Interviewer: What is the target?

Designer: A DUF4440 domain-containing protein from Alphaproteobacteria; the chain shown may be one domain of it. The binder is a nanobody, and both chains are numbered sequentially as written. Every structure and every binding outcome discussed here is a computer prediction, not a measurement.

Interviewer: These are the starting sequences.
Target: MRSTGARDHEELKRLNARINDAENRGDRVFLAAVLAPKFAFQRADPERTVDDAGTFLQKVAPGGERTIRVLKPIQLFNDRALVQCIVTQGGRDYHNLRLFVRRDEEWKLLAWANEPH
Starting nanobody: QVQLQESGGGLVQTGGSLRLSCKASGRTYGILAMAWSRQAPGKQREFVASINKYDGEAYYSGSVKGRFTVSRDNAKETVYLQMNDLKPEDSAVYYCAAVHPTPFSYNTDYMTYWGRGTQVTVSS

Co-folded model of the target and the binder:
């Protein structure tokens, strides 16, 4: 059963908030559950380091103080979604671009890039 | 709403092997992933391994990669952890976990369910 556009928007907004909370708590179990196969995270460093899922999960640690603001609009393309969000950590803002794919009625994070805002 | 039952723990010598099992029951439809974590006395619970339901993708912590293998039997709603080349630092209570979305009319929430744990003790 395919969700409506409004339902997808709410699910993606909640999922991004939960990802932020899981990063703060070091909840690797939740984070691993929401990654899509071949997940890639391109960091903002000059070398444009790309972390796969294993590397991303290894770097997750408790004690973060991230807050998140999901930006509108969330762009929906059938079973794909593009989400932009501002994550504030340590008084610094980071602009995040996240590509989600829907599989078996659940959104999974496929790709992520960030940069200082 | 999801019950998890671990089994297979015990005492083993350094270099030995054990296989843990975790059976899920209750509202198992919709489970996204099942995972193993462990906690040694005085330490924080740490992630060990997970396996996604749909695609079978598995993830491992650096400390167990290459020695442990997670697998799943979807028909039995059971996840396994094959632990080889065990070391004293692998001694811990091992917990099974399941991640389950709980959709509602207007909102989706996520729950992580935990088992009661099974003790693994690796002797020198």
């Amino acid at each position: 059963m395919r969700s409506t556009g409004a339902r997808d928007h709410e699910e993606l907004k909640r999922l991004n908030a939960r990802i932020n909370d899981a990063e703060n708590r070091g909840d690797r179990v939740f984070l691993a559950a929401v990654l899509a196969p071949k997940f890639a995270f391109q960091r903002a460093d000059p070398e444009r380091t790309v972390d796969d899922a294993g590397t991303f999960l290894q770097k997750v640690a408790p004690g973060g103080e991230r807050t998140i603001r999901v930006l509108k609009p969330i762009q929906l393309f059938n079973d794909r979604a593009l989400v932009q969000c501002i994550v504030t950590q340590g008084g610094r803002d980071y602009h995040n671009l996240r590509l989600f794919v829907r599989r078996d009625e659940e959104w999974k994070l496929l790709a992520w890039a960030n940069e200082p805002h | 709403q999801v019950q998890l039952q671990e089994s297979g723990g015990g005492l083993v010598q350094t270099g030995g092997s054990l296989r843990l099992s975790c059976k899920a029951s209750g509202r198992t439809y919709g489970i996204l992933a099942m995972a193993w974590s462990r906690q040694a006395p005085g330490k924080q619970r740490e992630f060990v391994a997970s396996i996604n339901k749909y695609d079978g993708e598995a993830y491992y912590s650096g400390s167990v990669k290459g020695r442990f293998t997670v697998s799943r039997d979807n028909a039995k709603e059971t996840v396994y952890l094959q632990m080889n080349d065990l070391k004293p630092e692998d001694s811990a209570v091992y917990y099974c976990a399941a991640v389950h979305p709980t959709p509602f009319s207007y909102n989706t929430d996520y729950m992580t369910y935990w088992g009661r744990g099974t003790q693994v003790t690796v002797s020198s």

Interviewer: What does the target's site look like?

Designer: It is mixed. Helices supply a greasy area, with Val29, Phe30, Ala32, Ala33 and Leu57, and also charged residues: Arg7, Glu10, Glu11, Arg14 and Arg18. The loop at Leu35 to Pro37 adds more nonpolar surface. Arg103 to Lys108, a strand and loop region, brings charges of both signs, including Asp104, Glu105 and Glu106.

Interviewer: And how does the starting nanobody sit on it?

Designer: In the model, its Ala33, Ala35, Phe47, Tyr59, Val99 and Tyr110 cover the greasy area. Leu32 and Pro101 lie against the target's Glu106, and Asp109 forms a salt bridge with Arg14. This design is the first reference.

Interviewer: The first step is Pro101Phe, in CDR3. What is the proline doing?

Designer: It rests against the target's Glu106. With phenylalanine there, predicted binding is far weaker, so the reference stays. The model gives no reliable placement for the new side chain, so its contacts can't be read. A likely reason is that a large aromatic ring suits neither the space nor the charged neighbor.

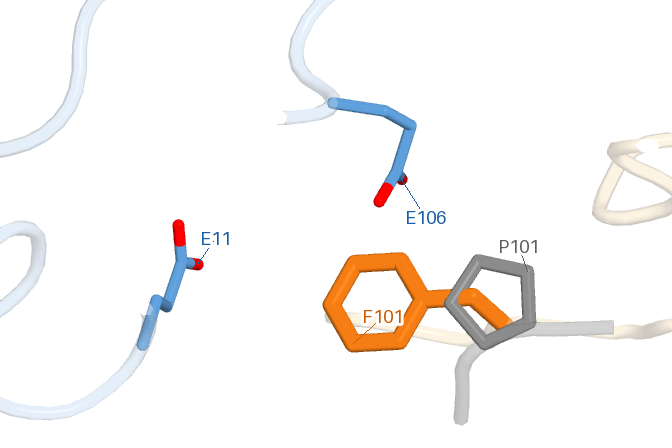
Close-up of Pro101Phe laid onto the earlier design's pose, with the old side chain gray, the new one orange, and the target's Glu11 and Glu106 blue. The close-ups each come from a single predicted structure, whose polar contacts are dashed; the text goes by what most predictions agree on, which may be fewer bonds.

Interviewer: Next is Tyr54Ser, in CDR2. What does the tyrosine touch?

Designer: The target's Asp104. The change is predicted to improve binding, and Ser54 enters the reference. The serine still packs against Asp104, so the contact survives with a much smaller side chain. Perhaps a small polar group simply fits better beside that charge than a bulky ring.

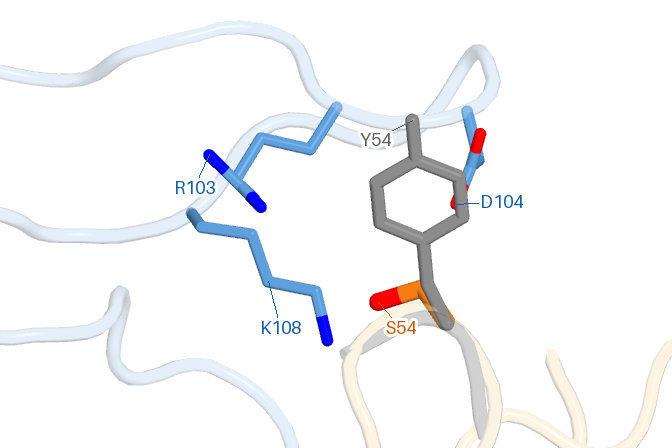
Close-up of Tyr54Ser, with the target's Arg103, Asp104 and Lys108.

Interviewer: Then Ala33Phe, in CDR1. Where does that alanine sit?

Designer: Against the target's own Ala33, in the greasy area. Phenylalanine here is predicted to impair binding severely, and the reference keeps its alanine. No trustworthy pose comes out for the variant. Size is the probable problem: two alanines meeting suggests a close approach, with little room for a ring.

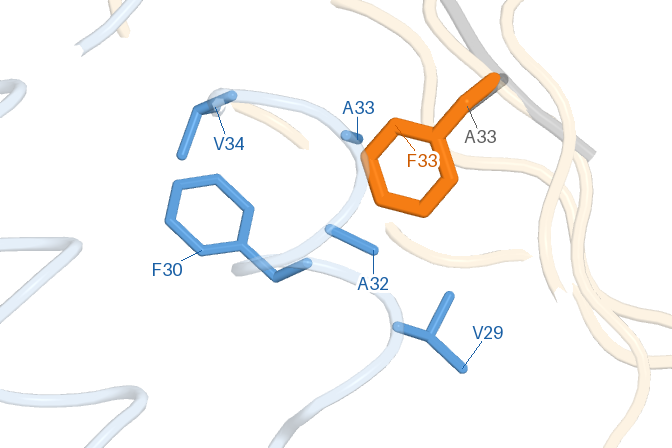
Close-up of Ala33Phe laid onto the earlier design's pose, with the target's Val29, Phe30, Ala32, Ala33 and Val34.

Interviewer: The following step is Asn107Ser, in CDR3. What is lost if the asparagine goes?

Designer: Its packing on the target's Arg14. Even so, predicted binding is about unchanged, and the reference keeps Asn107. The serine makes no lasting contact with the target. One reading is that the asparagine's contact contributes little in this design.

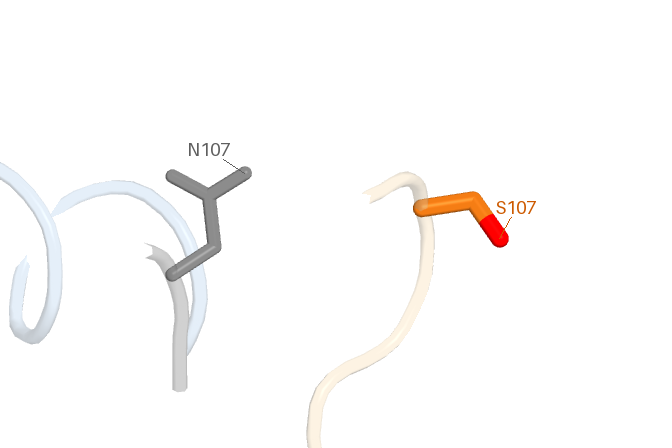
Close-up of Asn107Ser, with the old binder laid onto the new pose and no target residue close enough to be drawn.

Interviewer: Now two changes together: Asp55Glu in CDR2 and Tyr106Gly in CDR3. What do the old residues do?

Designer: In the current reference, Asp55 forms a salt bridge with the target's Arg103, while Tyr106 only brushes Arg7. Together the changes give stronger predicted binding, and both are carried forward. The contacts don't explain it well: Glu55 is only marginally in touch with Arg103, and Gly106 still just grazes Arg7. Elsewhere, the binder's Glu57 now packs on the target's Pro37. Neither change can be credited alone.

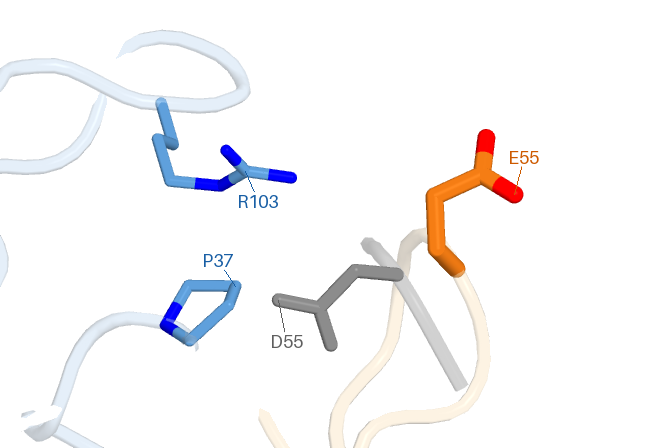
Close-up of Asp55Glu, with the target's Pro37 and Arg103.

Interviewer: Next, Val99Leu in CDR3, a modest change on paper. What surrounds the valine?

Designer: The target's Val29, Phe30 and Ala33, all nonpolar. Leucine is nonpolar too, yet predicted binding is much weaker, and Val99 stays in the reference. The model can't settle on a pose. Since greasiness is preserved, the extra bulk is the likelier fault.

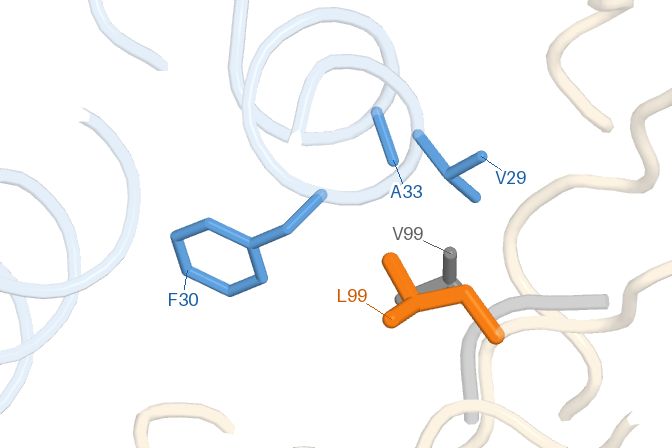
Close-up of Val99Leu, with the target's Val29, Phe30 and Ala33.

Interviewer: The next step pairs Ser50Gly in CDR2 with Tyr110Leu in CDR3. What is at stake?

Designer: Ser50 makes only slight contact with the target's Ala32. Tyr110 does more, packing on Leu15 and Phe30. The pair is predicted to impair binding badly, so neither change is kept. No dependable pose is found. Losing the aromatic ring beside Phe30 may matter, but the step doesn't separate the two changes.

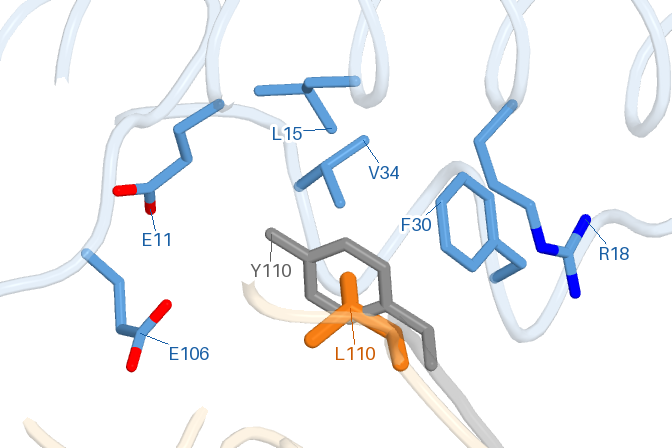
Close-up of Tyr110Leu, with the target's Glu11, Leu15, Arg18, Phe30, Val34 and Glu106.

Interviewer: Then Ala97Pro, at the start of CDR3. Does that alanine contact the target?

Designer: Hardly; it only skims Val29. Predicted binding nevertheless drops sharply, and Ala97 remains. The modelled contacts don't account for this: Pro97 packs on Val29, and the binder's Asp109 even gains a salt bridge with Arg18. Proline's rigidity might disturb the loop, but that is a guess.

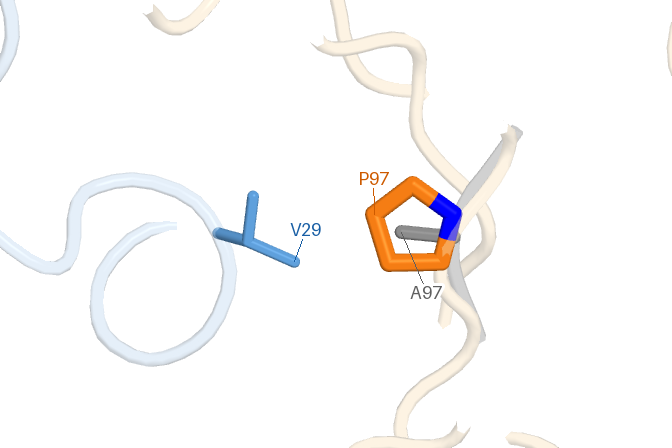
Close-up of Ala97Pro, with the target's Val29.

Interviewer: The next step combines Ser54Trp and Tyr59Arg, both in CDR2. What do they replace?

Designer: Ser54, from the earlier change, hydrogen-bonds to the target's Asp104. Tyr59 packs on Ala32, Ala53 and Leu57. With both replaced, binding is predicted to be far weaker, and the reference is unchanged. There is no reliable pose to read. Bulk beside Asp104 and a charge on a greasy patch both look unfavorable, though their shares can't be told apart.

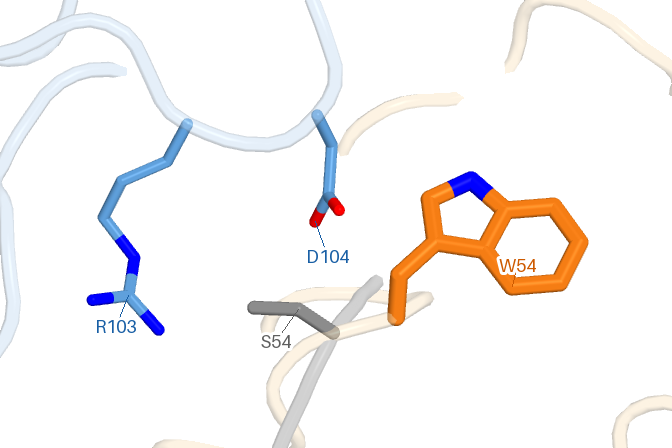
Close-up of Ser54Trp laid onto the earlier design's pose, with the target's Arg103 and Asp104.

Interviewer: Asn107Ser appears again, now on a reference carrying Glu55 and Gly106. What does Asn107 do in this setting?

Designer: It both hydrogen-bonds to and packs on the target's Arg14. This time the change is predicted to improve binding, and Ser107 joins the reference. Its side chain hydrogen-bonds to the backbone of Glu11. Nearby, Phe104 now packs on Arg14, and Thr108 packs on and hydrogen-bonds to Glu11. The same change made no real difference earlier, so its value seems to depend on the surrounding residues.

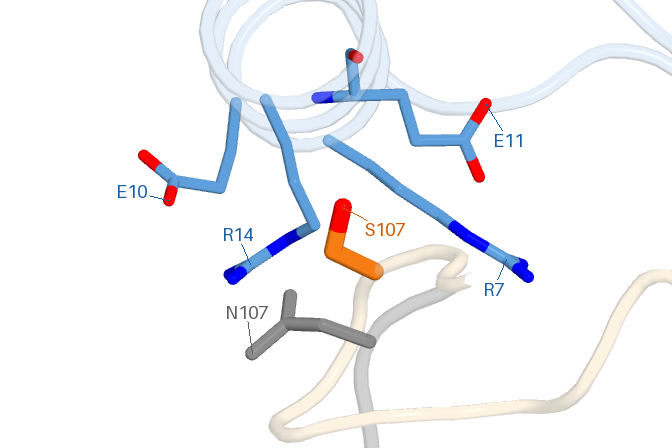
Close-up of Asn107Ser in the later reference, with the target's Arg7, Glu10, Glu11 and Arg14.

Interviewer: Next come Glu57Ser in CDR2 and Phe104Tyr in CDR3. What contacts are in play?

Designer: Glu57 packs on the target's Pro37, and Phe104 on Arg14. Predicted binding holds about level, so the reference keeps both old residues. Ser57 touches Pro37 only faintly, and Tyr104 has no stable contact. Either these contacts matter little here, or the two changes offset each other.

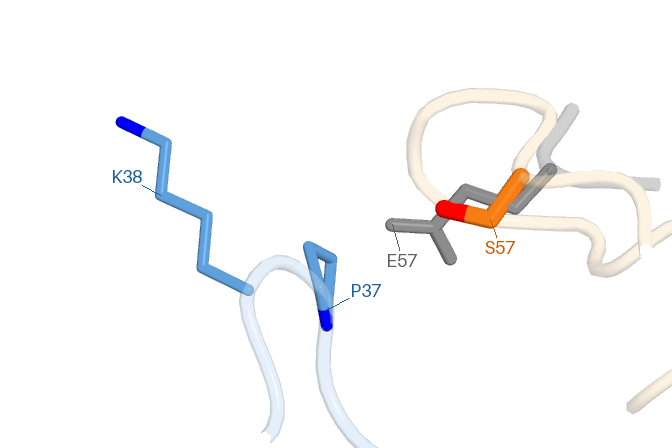
Close-up of Glu57Ser, with the target's Pro37 and Lys38.

Interviewer: Now Leu32Phe in CDR1 with Pro101Leu in CDR3. What do those two share?

Designer: Both old residues pack on the target's Glu106. The pair makes predicted binding much weaker, and the reference stands. The whole pose shifts. Phe32 reaches Ala33, Val34 and Glu106, while Leu101 barely meets Arg18. Tyr59 loses its packing on Ala32, and Val99 its packing on Ala33. Added bulk may be pushing the binder out of place, but which change is responsible remains open.

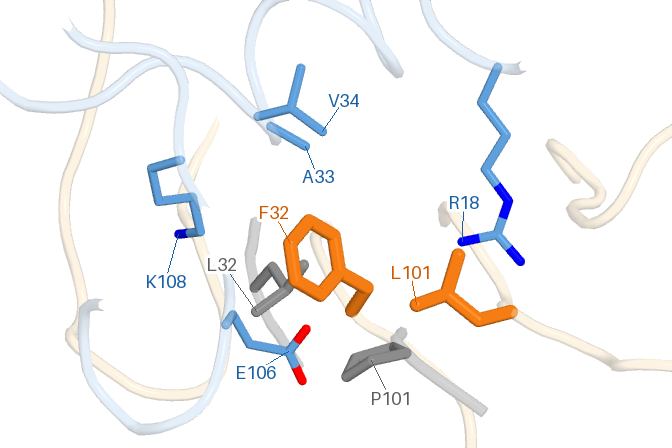
Close-up of Leu32Phe and Pro101Leu, with the target's Arg18, Ala33, Val34, Glu106 and Lys108.

Interviewer: Then Thr108Gln and Tyr110Glu, both in CDR3. What are they set against?

Designer: Thr108 packs on and hydrogen-bonds to the target's Glu11. Tyr110 packs on Leu15 and Phe30, and its backbone hydrogen-bonds to Arg18. Together the changes are predicted to impair binding heavily, and both are dropped. Gln108 finds no lasting contact, and Glu110 scarcely touches Arg18. A charged side chain is probably a poor substitute for a ring among nonpolar residues, though the glutamine may contribute too.

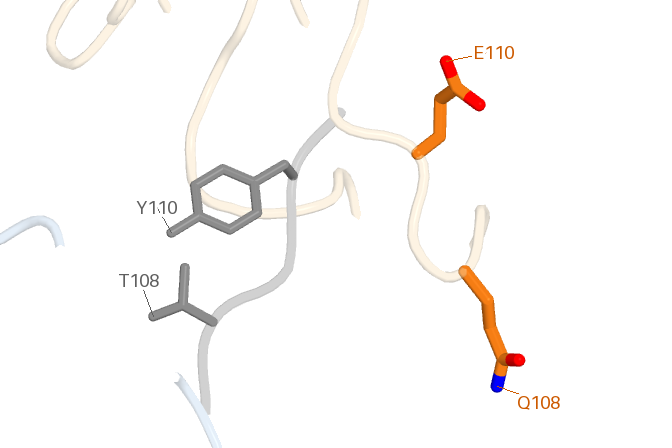
Close-up of Tyr110Glu and Thr108Gln, with the old binder laid onto the new pose and no target residue close enough to be drawn.

Interviewer: The next step is Tyr59Arg by itself. What is the tyrosine's role?

Designer: It packs on the target's Ala32, Ala53 and Leu57. Binding is predicted to be weaker, a plain loss, and Tyr59 stays. Arg59 hydrogen-bonds to the backbone of Ala32 and packs on Ala53, but the contact with Leu57 is gone. The binder's Phe47 picks up packing on Ala32. The new polar contact apparently doesn't repay the loss of an aromatic ring on this greasy patch.

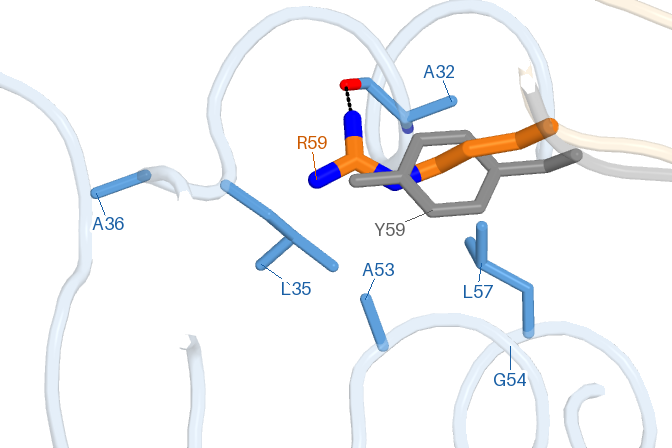
Close-up of Tyr59Arg, with the target's Ala32, Leu35, Ala36, Ala53, Gly54 and Leu57.

Interviewer: Now a cluster in CDR3: Thr108Arg, Asp109Glu, Tyr110Met and Thr112Met. What do the old residues hold?

Designer: Thr108 holds Glu11, Asp109 has a salt bridge with Arg18, and Tyr110 covers Leu15 and Phe30 while its backbone bonds to Arg18. Thr112 just grazes Val29. As a group, the changes leave predicted binding far weaker, and none is kept. No believable pose emerges. Losing the ring at 110 is one possible cause, but nothing here isolates it.

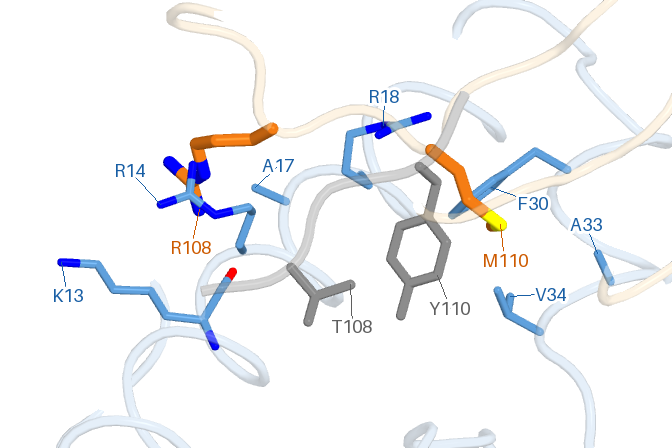
Close-up of Tyr110Met and Thr108Arg laid onto the earlier design's pose, with the target's Lys13, Arg14, Ala17, Arg18, Phe30, Ala33 and Val34.

Interviewer: Another group: Ser50Thr and Asn52Asp in CDR2, Ser107Ala and Asp109Tyr in CDR3. What do they replace?

Designer: Ser50 lightly touches the target's Ala32, and Asn52 hydrogen-bonds to that residue's backbone. Ser107 bonds to the backbone of Glu11, and Asp109 pairs with Arg18. The group is predicted to impair binding strongly, so the reference holds. Thr50 packs on Ala32, Ala107 on Arg14, and Tyr109 packs on and hydrogen-bonds to Arg14. But Asp52 has no stable contact, and the salt bridge to Arg18 is gone. Those polar losses may outweigh the gains; no single change can be blamed.

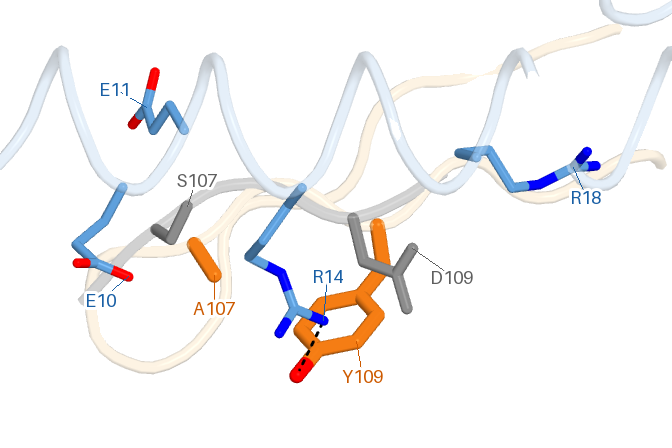
Close-up of Ser107Ala and Asp109Tyr, with the target's Glu10, Glu11, Arg14 and Arg18.

Interviewer: Next is Leu32Thr in CDR1, with Thr102Val, Phe104Tyr and Thr108Arg in CDR3. What is there beforehand?

Designer: Leu32 packs on the target's Glu106, Phe104 on Arg14, and Thr108 packs on and hydrogen-bonds to Glu11. Thr102 has no steady contact. Predicted binding is stronger with the set, and all of it enters the reference. Thr32 hydrogen-bonds to Glu106 and Lys108. Arg108 forms a salt bridge with Glu11, packs on Glu11 and Glu106, and hydrogen-bonds to the backbone of Glu105. Tyr104 keeps the packing on Arg14, while Val102 still touches nothing steadily. There are costs: Val99 lets go of Val29 and Phe30, and Pro101 of Glu106. A positive charge among acidic residues is a sensible explanation, but the changes came together.

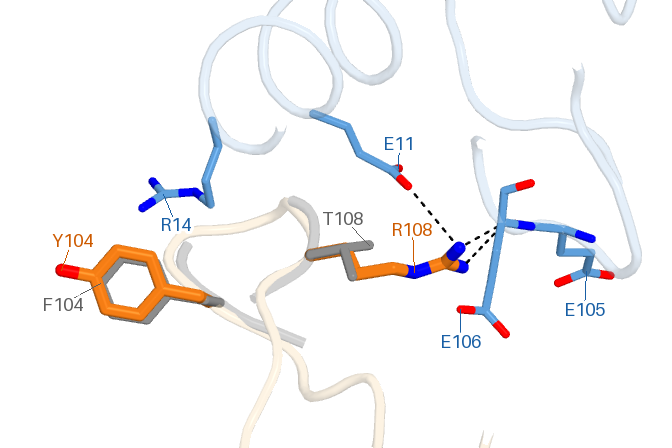
Close-up of Thr108Arg and Phe104Tyr, with the target's Glu11, Arg14, Glu105 and Glu106.

Interviewer: Then Thr112Ala, in CDR3. How much does this threonine do?

Designer: It has only a faint contact with the target's Val29. Even so, binding is predicted to be much weaker, and Thr112 is retained. Ala112 has no lasting contact, the binder's Trp114 now packs on Val29, and Arg108 loses its packing on Glu106. Such modest shifts don't really explain so large a drop.

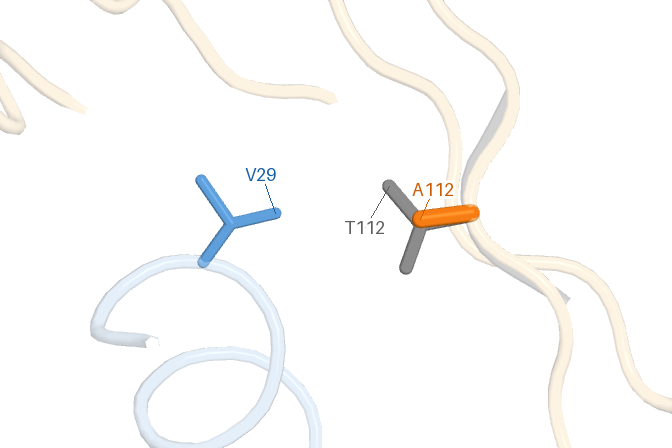
Close-up of Thr112Ala, with the target's Val29.

Interviewer: Which design is best overall?

Designer: The one carrying Leu32Thr, Tyr54Ser, Asp55Glu, Thr102Val, Phe104Tyr, Tyr106Gly, Asn107Ser and Thr108Arg. Its predicted binding is far stronger than the starting design's, and its interface is modelled with confidence. Whether it binds in reality is unknown.
Best design: QVQLQESGGGLVQTGGSLRLSCKASGRTYGITAMAWSRQAPGKQREFVASINKSEGEAYYSGSVKGRFTVSRDNAKETVYLQMNDLKPEDSAVYYCAAVHPVPYSGSRDYMTYWGRGTQVTVSS

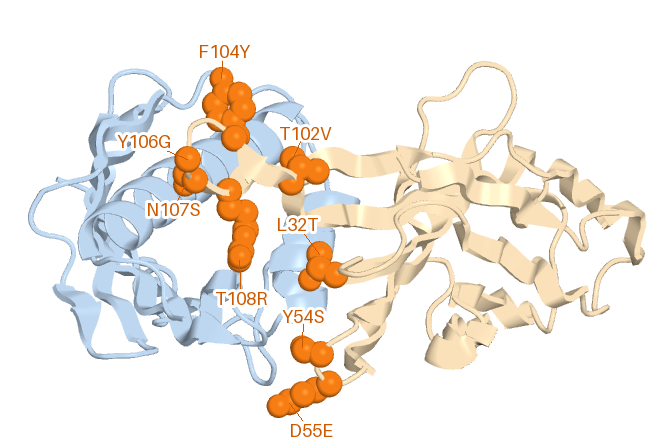
The whole final complex, with the target pale blue, the binder pale orange, and the side chains that differ from the start as orange spheres.

Interviewer: So what does this target want from a binder?

Designer: The predictions favor small or compact side chains where the binder meets the greasy helices. Ala33 and Val99 each lose badly when enlarged. Pro101 also tolerates phenylalanine poorly, although its contact with Glu106 isn't essential, since the best design lacks it.

Interviewer: And where is an aromatic ring favored?

Designer: At 59, over Ala32, Ala53 and Leu57; arginine there is weaker even when tested alone. Tyrosine at 110, beside Phe30, also looks valuable: leucine, glutamate and methionine all appear in losing steps, but always with other changes.

Interviewer: What about the charged parts?

Designer: Match them with opposite charge or small polar groups. In the best model, Arg108 meets Glu11, Glu55 pairs with Arg103, and Asp109 pairs with Arg18. Thr32 bonds to Glu106 and Lys108, and Asn52 to the backbone of Ala32 and Leu35. Arginine at 108 also appears in a losing group, so its benefit isn't isolated. Serine is favored over tyrosine at 54, near Asp104, and serine at 107 helps only in the later setting.

Interviewer: What should a designer avoid?

Designer: Bulk at tightly packed positions, charge on the greasy patch, and the assumption that a residue with little contact is free to change. Ala97Pro and Thr112Ala both cost heavily in the predictions, for reasons the contacts don't show.